Designing a minibinder against a Burkholderia DUF4259 protein

The surface that this binder covers combines loops and helices of a DUF4259 domain-containing protein from Burkholderia. It takes in an N-terminal loop rich in aromatic residues, a largely nonpolar helical face, and a stretch bearing several acidic side chains. The binder has 81 residues, arranged as three helices with connecting loops. All structures and binding outcomes described here are computed rather than measured.

Target sequence: MGAWGFEPWGNDESVSWFAKFIKSCNLTMVKDSFDNFNEADEVKYEQIRAACYILQFLAKPYIWQQDEKNGDAKKLLERGVEILGNMINPPNSKWTFLEMWDSEDGIIGSVESQIFELKKCLSEWKA

Starting binder sequence: PPPRYARDYRENRAAARARAARNREENRRILEEAQRRNREARERGEHVSPLAEKAVLLVAILYEQIGGAFSPELLRSILFD

Here is the predicted structure of the unmutated complex.
Amino acid sequence: MGAWGFEPWGNDESVSWFAKFIKSCNLTMVKDSFDNFNEADEVKYEQIRAACYILQFLAKPYIWQQDEKNGDAKKLLERGVEILGNMINPPNSKWTFLEMWDSEDGIIGSVESQIFELKKCLSEWKA
Amino acid sequence: PPPRYARDYRENRAAARARAARNREENRRILEEAQRRNREARERGEHVSPLAEKAVLLVAILYEQIGGAFSPELLRSILFD
């Protein structure tokens, strides 16, 4: 099946990522996904999109508090915005996200919506 | 040939929407079963695993968006394994 929708859950890679995340309830998995991101590995794009979707709900001070150092969740939000931005405005030809989706307006709009939500979350950390 | 995901999307959209609708209906029942299992175990004074409670909660929170994306078999694995 591969892909069937523009949403962060509209493909096999993101759904598999969500299933593993929900089954383990492992917040470290979110951080590890960003740490292991590589623009040369096409499966990583949709895994990061899934991680960013979870992050928009979980990047709250009260959730990360036990293992939170100042700025860890904020750093993940900033990296998510940067990675998602590069997906739709690639800095070089190694970034193949748009080629994978034939630059469909729907996928671009979906990624833009994710960036908006992450920036909204990021603004909550400015205090 | 066209890029993998763009071709998959164009070929699979209608079938995927129909499958998601069927999945949502069955998955709602699976989620309710898992919620009932946890509730009844607490009423019997039995320990409910924190992971079992969190998995049910996460699925419930995300259900409107991703509830149709899981096959019933996968959702059972998430909630009951």

In the starting model, the binder's first helix lies along target residues M1 to F6 and M100 to E104. Its second and third helices meet around target I22, and the loop between them reaches target W9. Each trial makes one mutation in the parent, meaning the best design so far, and is judged against that parent.

Trial 1. Q: Does Y9W, in the binder's first helix, reduce binding to the target? A: Yes, it is predicted to reduce it. The parent's tyrosine rests against target W4, G5 and F6. Tryptophan is also aromatic, but it is bulkier and lacks the hydroxyl, so it may fit this stretch of loop poorly. That is only an inference, because the variant cannot be placed reliably on the target. The parent keeps Y9.

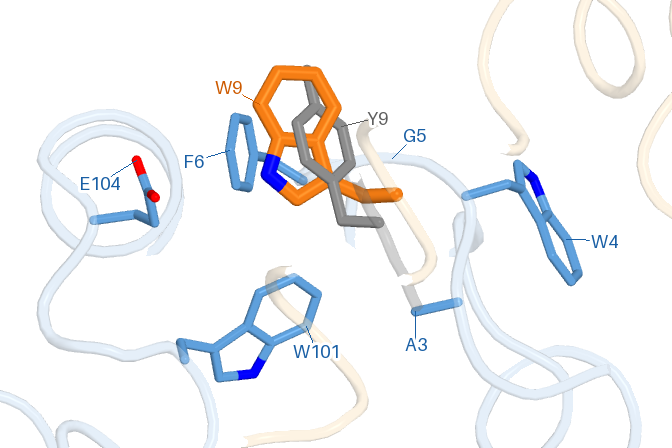
Binder mutation Y9W near target W4, G5, F6 and W101, with the old side chain in gray, the new one in orange and target residues in blue. These views use one predicted model apiece and draw its polar contacts as dashes; the text goes by what most predictions agree on, which may be fewer bonds.

Trial 2. Q: How would I78Q, in the third helix, change the binder's engagement with the target? A: It weakens the modelled engagement. Binder I78 sits against target A19 and I22, both nonpolar. Glutamine would bring an amide to side chains that offer it no hydrogen bonds, a plausible cost, although its actual position is uncertain. Isoleucine stays.

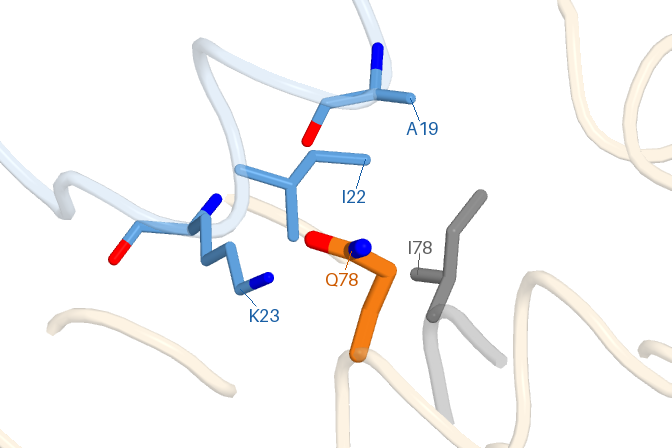
Binder mutation I78Q beside target A19, I22 and K23.

Trial 3. Q: If we make L51Y in the second helix, do we lose affinity? A: Yes, predicted affinity falls. The parent's leucine touches target C25, in the loop just beyond a helix. The longer, rigid tyrosine may be harder to accommodate there, but the model gives no dependable arrangement in which to check this. The mutation is dropped.

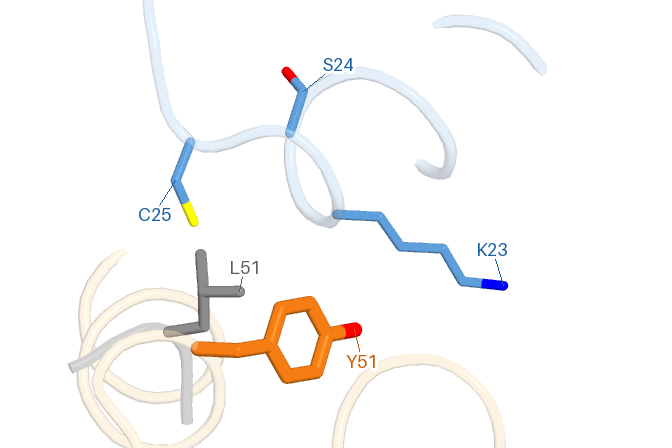
Binder mutation L51Y with target K23, S24 and C25.

Trial 4. Q: Does R10T, in the first helix, reduce binding? A: Yes, computed binding drops. Binder R10 forms salt bridges with target D102 and E104. Threonine is short and neutral, so it cannot supply that charge pairing, and it is also less suited to a helix. With the variant's contacts unresolved, either effect could contribute. The parent retains R10.

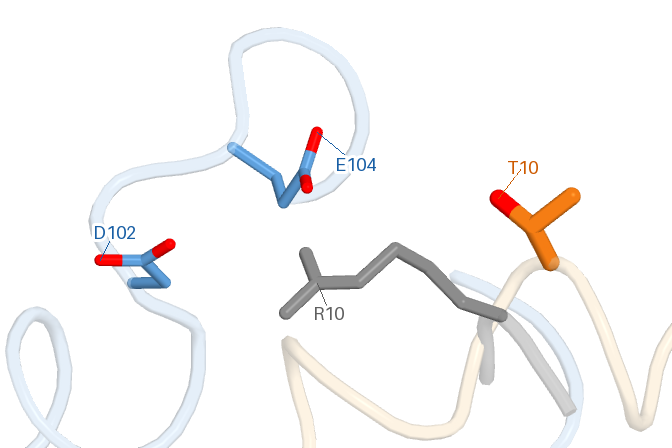
Binder mutation R10T, overlaid on the parent's pose, with target D102 and E104.

Trial 5. Q: How would Y9P change the binder's engagement with the target? A: Engagement is predicted to weaken. Proline removes the ring that lies against target W4, G5 and F6, and it lacks the backbone NH used in helical hydrogen bonding. No trustworthy pose emerges. Taken with Y9W, the result suggests that this site prefers the size and shape of tyrosine on a regular helix. Y9 remains.

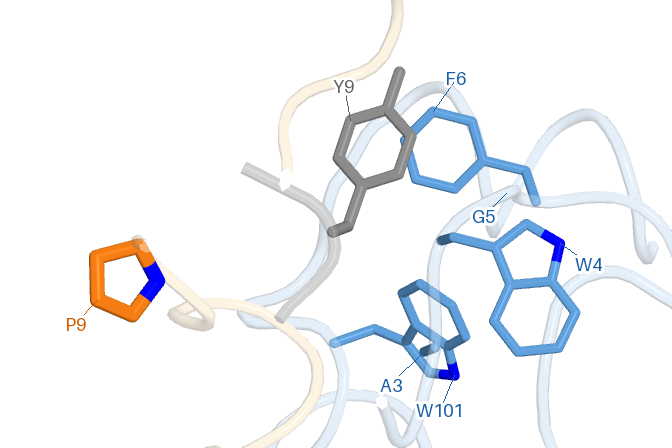
Binder mutation Y9P, superimposed on the parent's pose, with target A3, W4, G5, F6 and W101.

Trial 6. Q: If we make F70I, in the loop before the third helix, do we lose affinity? A: Yes, affinity is expected to fall. Binder F70 covers a nonpolar patch formed by target V15, F18, A19 and I22. Isoleucine is hydrophobic too, but it is smaller and branched, and probably cannot span the patch as a flat ring does. Where it would settle is unclear, and the parent is unchanged.

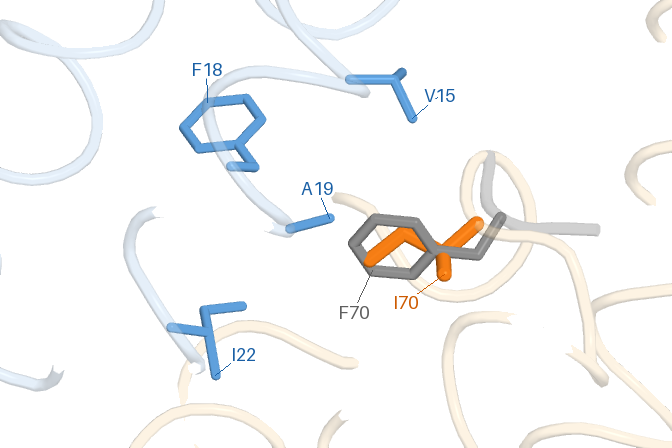
Binder mutation F70I with target V15, F18, A19 and I22.

Trial 7. Q: Does F70W reduce binding to the target? A: Yes, the prediction is for weaker binding. Tryptophan offers the same patch a larger aromatic surface, along with a polar NH, yet the modelled complex is unreliable. Since a smaller and a larger side chain both fare worse, shape seems to matter here beyond hydrophobicity alone. Phenylalanine is kept.

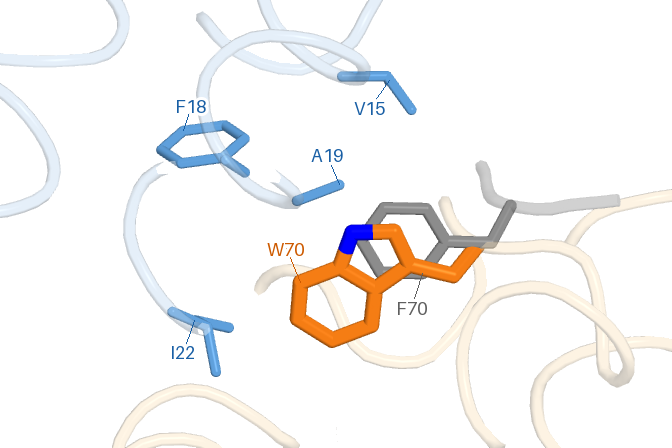
Binder mutation F70W beside target V15, F18, A19 and I22.

Trial 8. Q: How would A16V, in the first helix, change engagement? A: It weakens engagement in the model. The methyl group of binder A16 meets the ring of target W4. Valine branches close to the backbone, which could crowd that ring or make the helix less stable. The variant's placement is too doubtful to separate these explanations. Alanine stays.

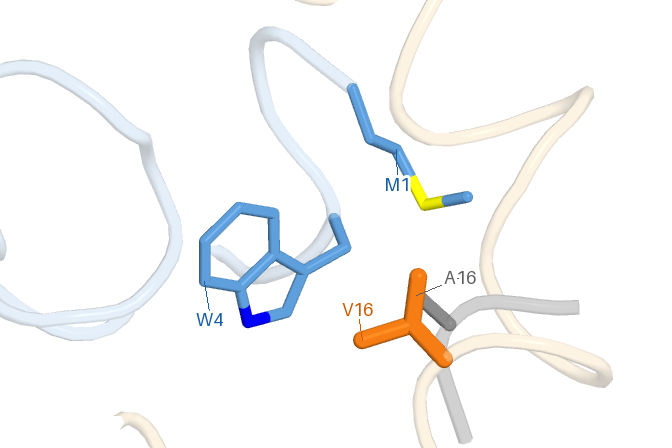
Binder mutation A16V near target M1 and W4.

Trial 9. Q: If we make A69S, in the loop between the second and third helices, do we lose affinity? A: Yes, computed affinity falls. Binder A69 lies against target W9. Serine adds only a hydroxyl, but shielding a hydroxyl from water is costly unless it finds a hydrogen-bond partner. This may be the difficulty, though the new contacts cannot be established. A69 is retained.

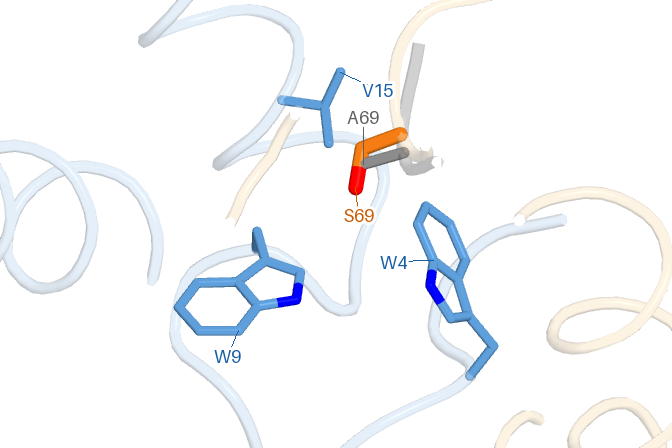
Binder mutation A69S with target W4, W9 and V15.

Trial 10. Q: Does Y5D, near the start of the first helix, reduce binding? A: Yes, it reduces predicted binding. Binder Y5 nestles among target A3, E46, M100 and W101, and its backbone hydrogen-bonds to that of M100. Aspartate gives up most of the nonpolar surface and would bring a negative charge near target E46. Both are plausible penalties, with no reliable structure to confirm either. The parent keeps its tyrosine.

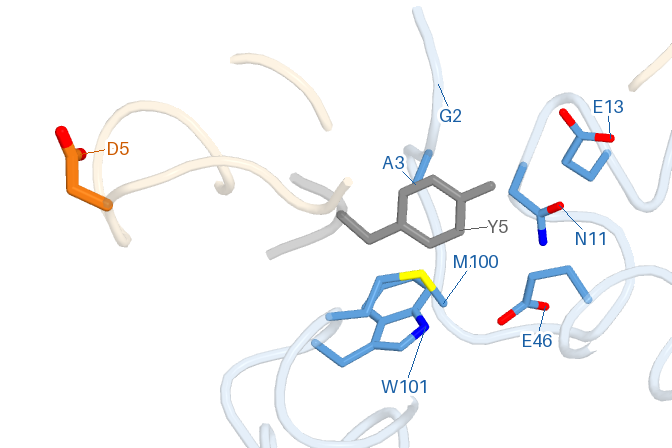
Binder mutation Y5D, laid over the parent's pose, with target residues including A3, E13, E46, M100 and W101.

Trial 11. Q: How would F70Y change the binder's engagement with the target? A: It greatly weakens the predicted engagement. Tyrosine differs from the parent's residue only by a hydroxyl at the ring tip, which may find neither room nor a partner among target V15, F18, A19 and I22. The model cannot position this variant with confidence, but all three replacements are consistent with a snug, nonpolar site shaped for phenylalanine. F70 stays.

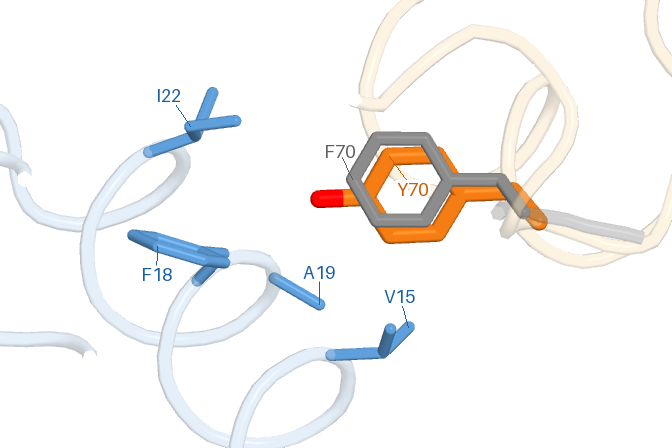
Binder mutation F70Y among target V15, F18, A19 and I22.

Trial 12. Q: If we make Q65P, in the loop after the second helix, do we lose affinity? A: No, we gain predicted affinity. Binder Q65 touches target W9 and Y53 and makes a backbone hydrogen bond to W9. Proline loses that bond but stays against both rings. Nearby, binder L62 gains contact with target I22, while binder I66 loses contact with target W9. Proline's nonpolar ring suits aromatic neighbours, and its restricted backbone may hold the loop in a useful shape. Q65P is carried forward.

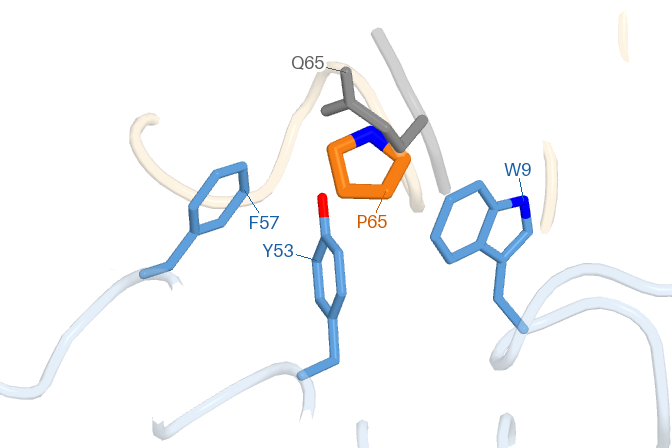
Binder mutation Q65P with target W9, Y53 and F57.

Trial 13. Q: Does I66M, in the same loop, reduce binding? A: No, it increases predicted binding by a large margin. In the parent, which now carries P65, binder I66 only grazes target F18 and I22. Methionine settles against target W9 and F18, restoring the contact with W9 that this position lost in the previous trial. Its longer, flexible chain probably reaches where branched isoleucine cannot, and its sulfur is well suited to aromatic rings. I66M joins Q65P in the parent.

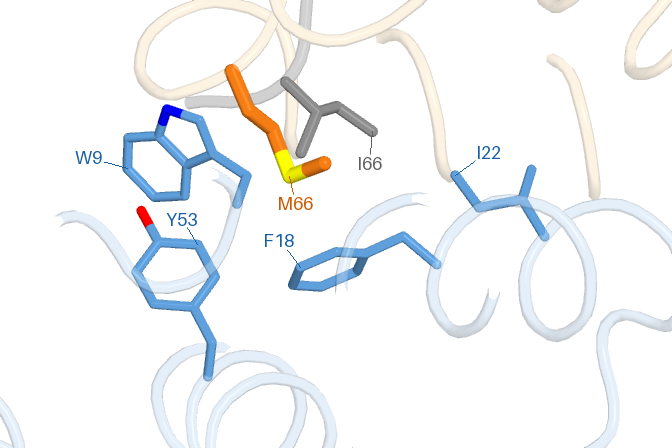
Binder mutation I66M with target W9, F18, I22 and Y53.

Trial 14. Q: How would R37E, in the first helix, change engagement? A: It leaves the modelled engagement about the same. Neither arginine nor glutamate makes a lasting contact with the target from this position, which probably explains why even a charge reversal matters so little. The parent keeps R37.

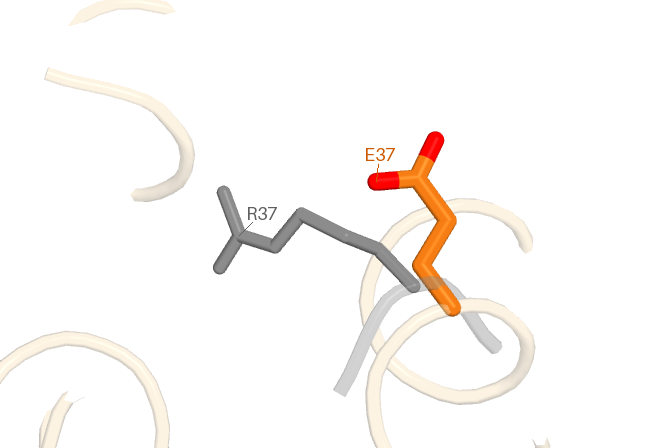
Binder mutation R37E, with no target residue close enough to be drawn.

Trial 15. Q: If we make L58M in the second helix, do we lose affinity? A: Yes, affinity is predicted to fall. Binder L58 contacts target F21, I22 and C25. Methionine keeps F21 and I22 but loses C25, and elsewhere binder N12 loses contact with target W4. Leucine's forked end seems to cover this site better than an unbranched chain, so the benefit of methionine at binder position 66 does not transfer here. L58 is retained.

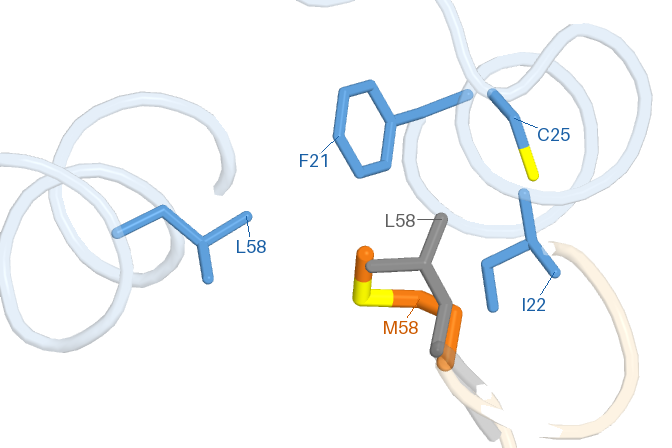
Binder mutation L58M with target F21, I22, C25 and the target's own L58.

Trial 16. Q: Does A55R, in the second helix, reduce binding? A: No, computed binding increases. Binder A55 only brushes target I22 and C25. Arginine extends along target I22, K23 and C25 and hydrogen-bonds to the backbone of K23. Elsewhere, binder Y9 gains contact with target W101, and binder L51 loses contact with target S24. An arginine beside a lysine might seem unfavorable, but the packing of its long stem and its bond to the backbone appear to outweigh any repulsion. A55R is carried forward.

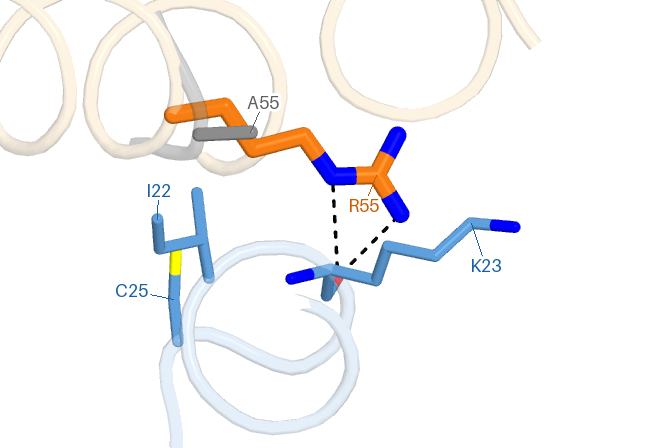
Binder mutation A55R beside target I22, K23 and C25.

Trial 17. Q: How would Y5L change the binder's engagement with the target? A: Predicted engagement is essentially unchanged. Leucine loses the tyrosine's contact with target E46 but still meets target A3, M100 and W101, and the backbone hydrogen bond to M100 survives. Read alongside Y5D, this suggests that the position needs nonpolar bulk, which need not be aromatic. With no clear gain, the parent keeps Y5.

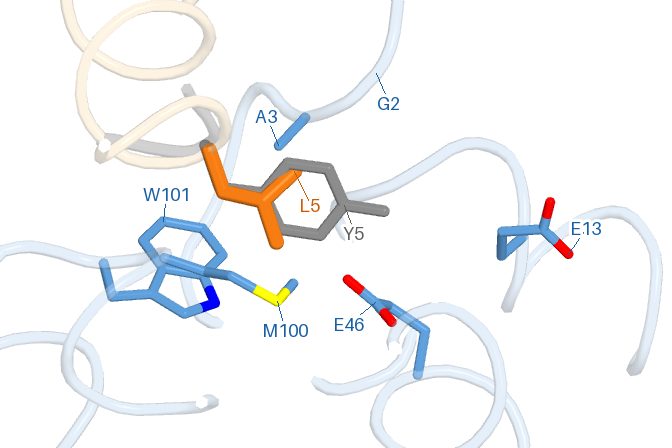
Binder mutation Y5L with target residues including A3, E46, M100 and W101.

The best design overall carries Q65P, I66M and A55R. It is predicted to bind far better than the starting design, and its interface is modelled with confidence.

Final binder sequence: PPPRYARDYRENRAAARARAARNREENRRILEEAQRRNREARERGEHVSPLAEKRVLLVAILYEPMGGAFSPELLRSILFD

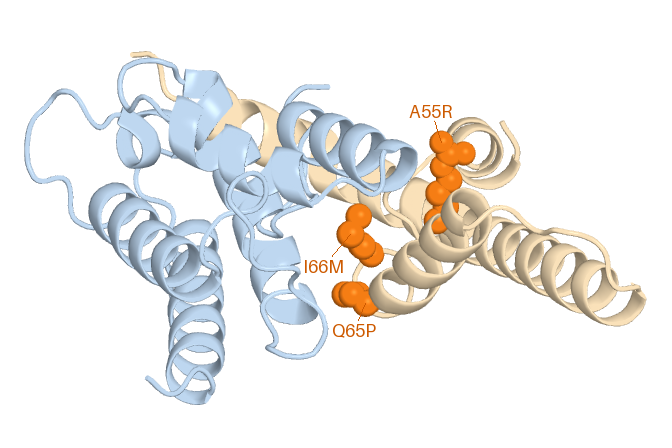
The whole final complex, with the target in pale blue, the binder in pale orange, and the side chains changed by A55R, Q65P and I66M as orange spheres.

Against this target, the predictions favor closely fitted nonpolar side chains over the surface around target W9, F18 and I22. In the binder's loop, that means proline at 65, methionine at 66 (tested only alongside P65), a small alanine at 69 and phenylalanine at 70. On the flanking helices they favor leucine at 51 and 58, isoleucine at 78, and an arginine at 55 long enough to reach the backbone of target K23.

Along the binder's first helix, they favor tyrosine or leucine at 5 against target M100 and W101, tyrosine at 9 and alanine at 16 against target W4, and a positive arginine at 10 to pair with target E104. The predictions argue against proline at binder position 9, extra bulk at 9, 16 or 51, and polar replacements such as aspartate at 5, serine at 69 or glutamine at 78. They also disfavor every replacement tried for binder F70, above all the one that adds a hydroxyl to its ring.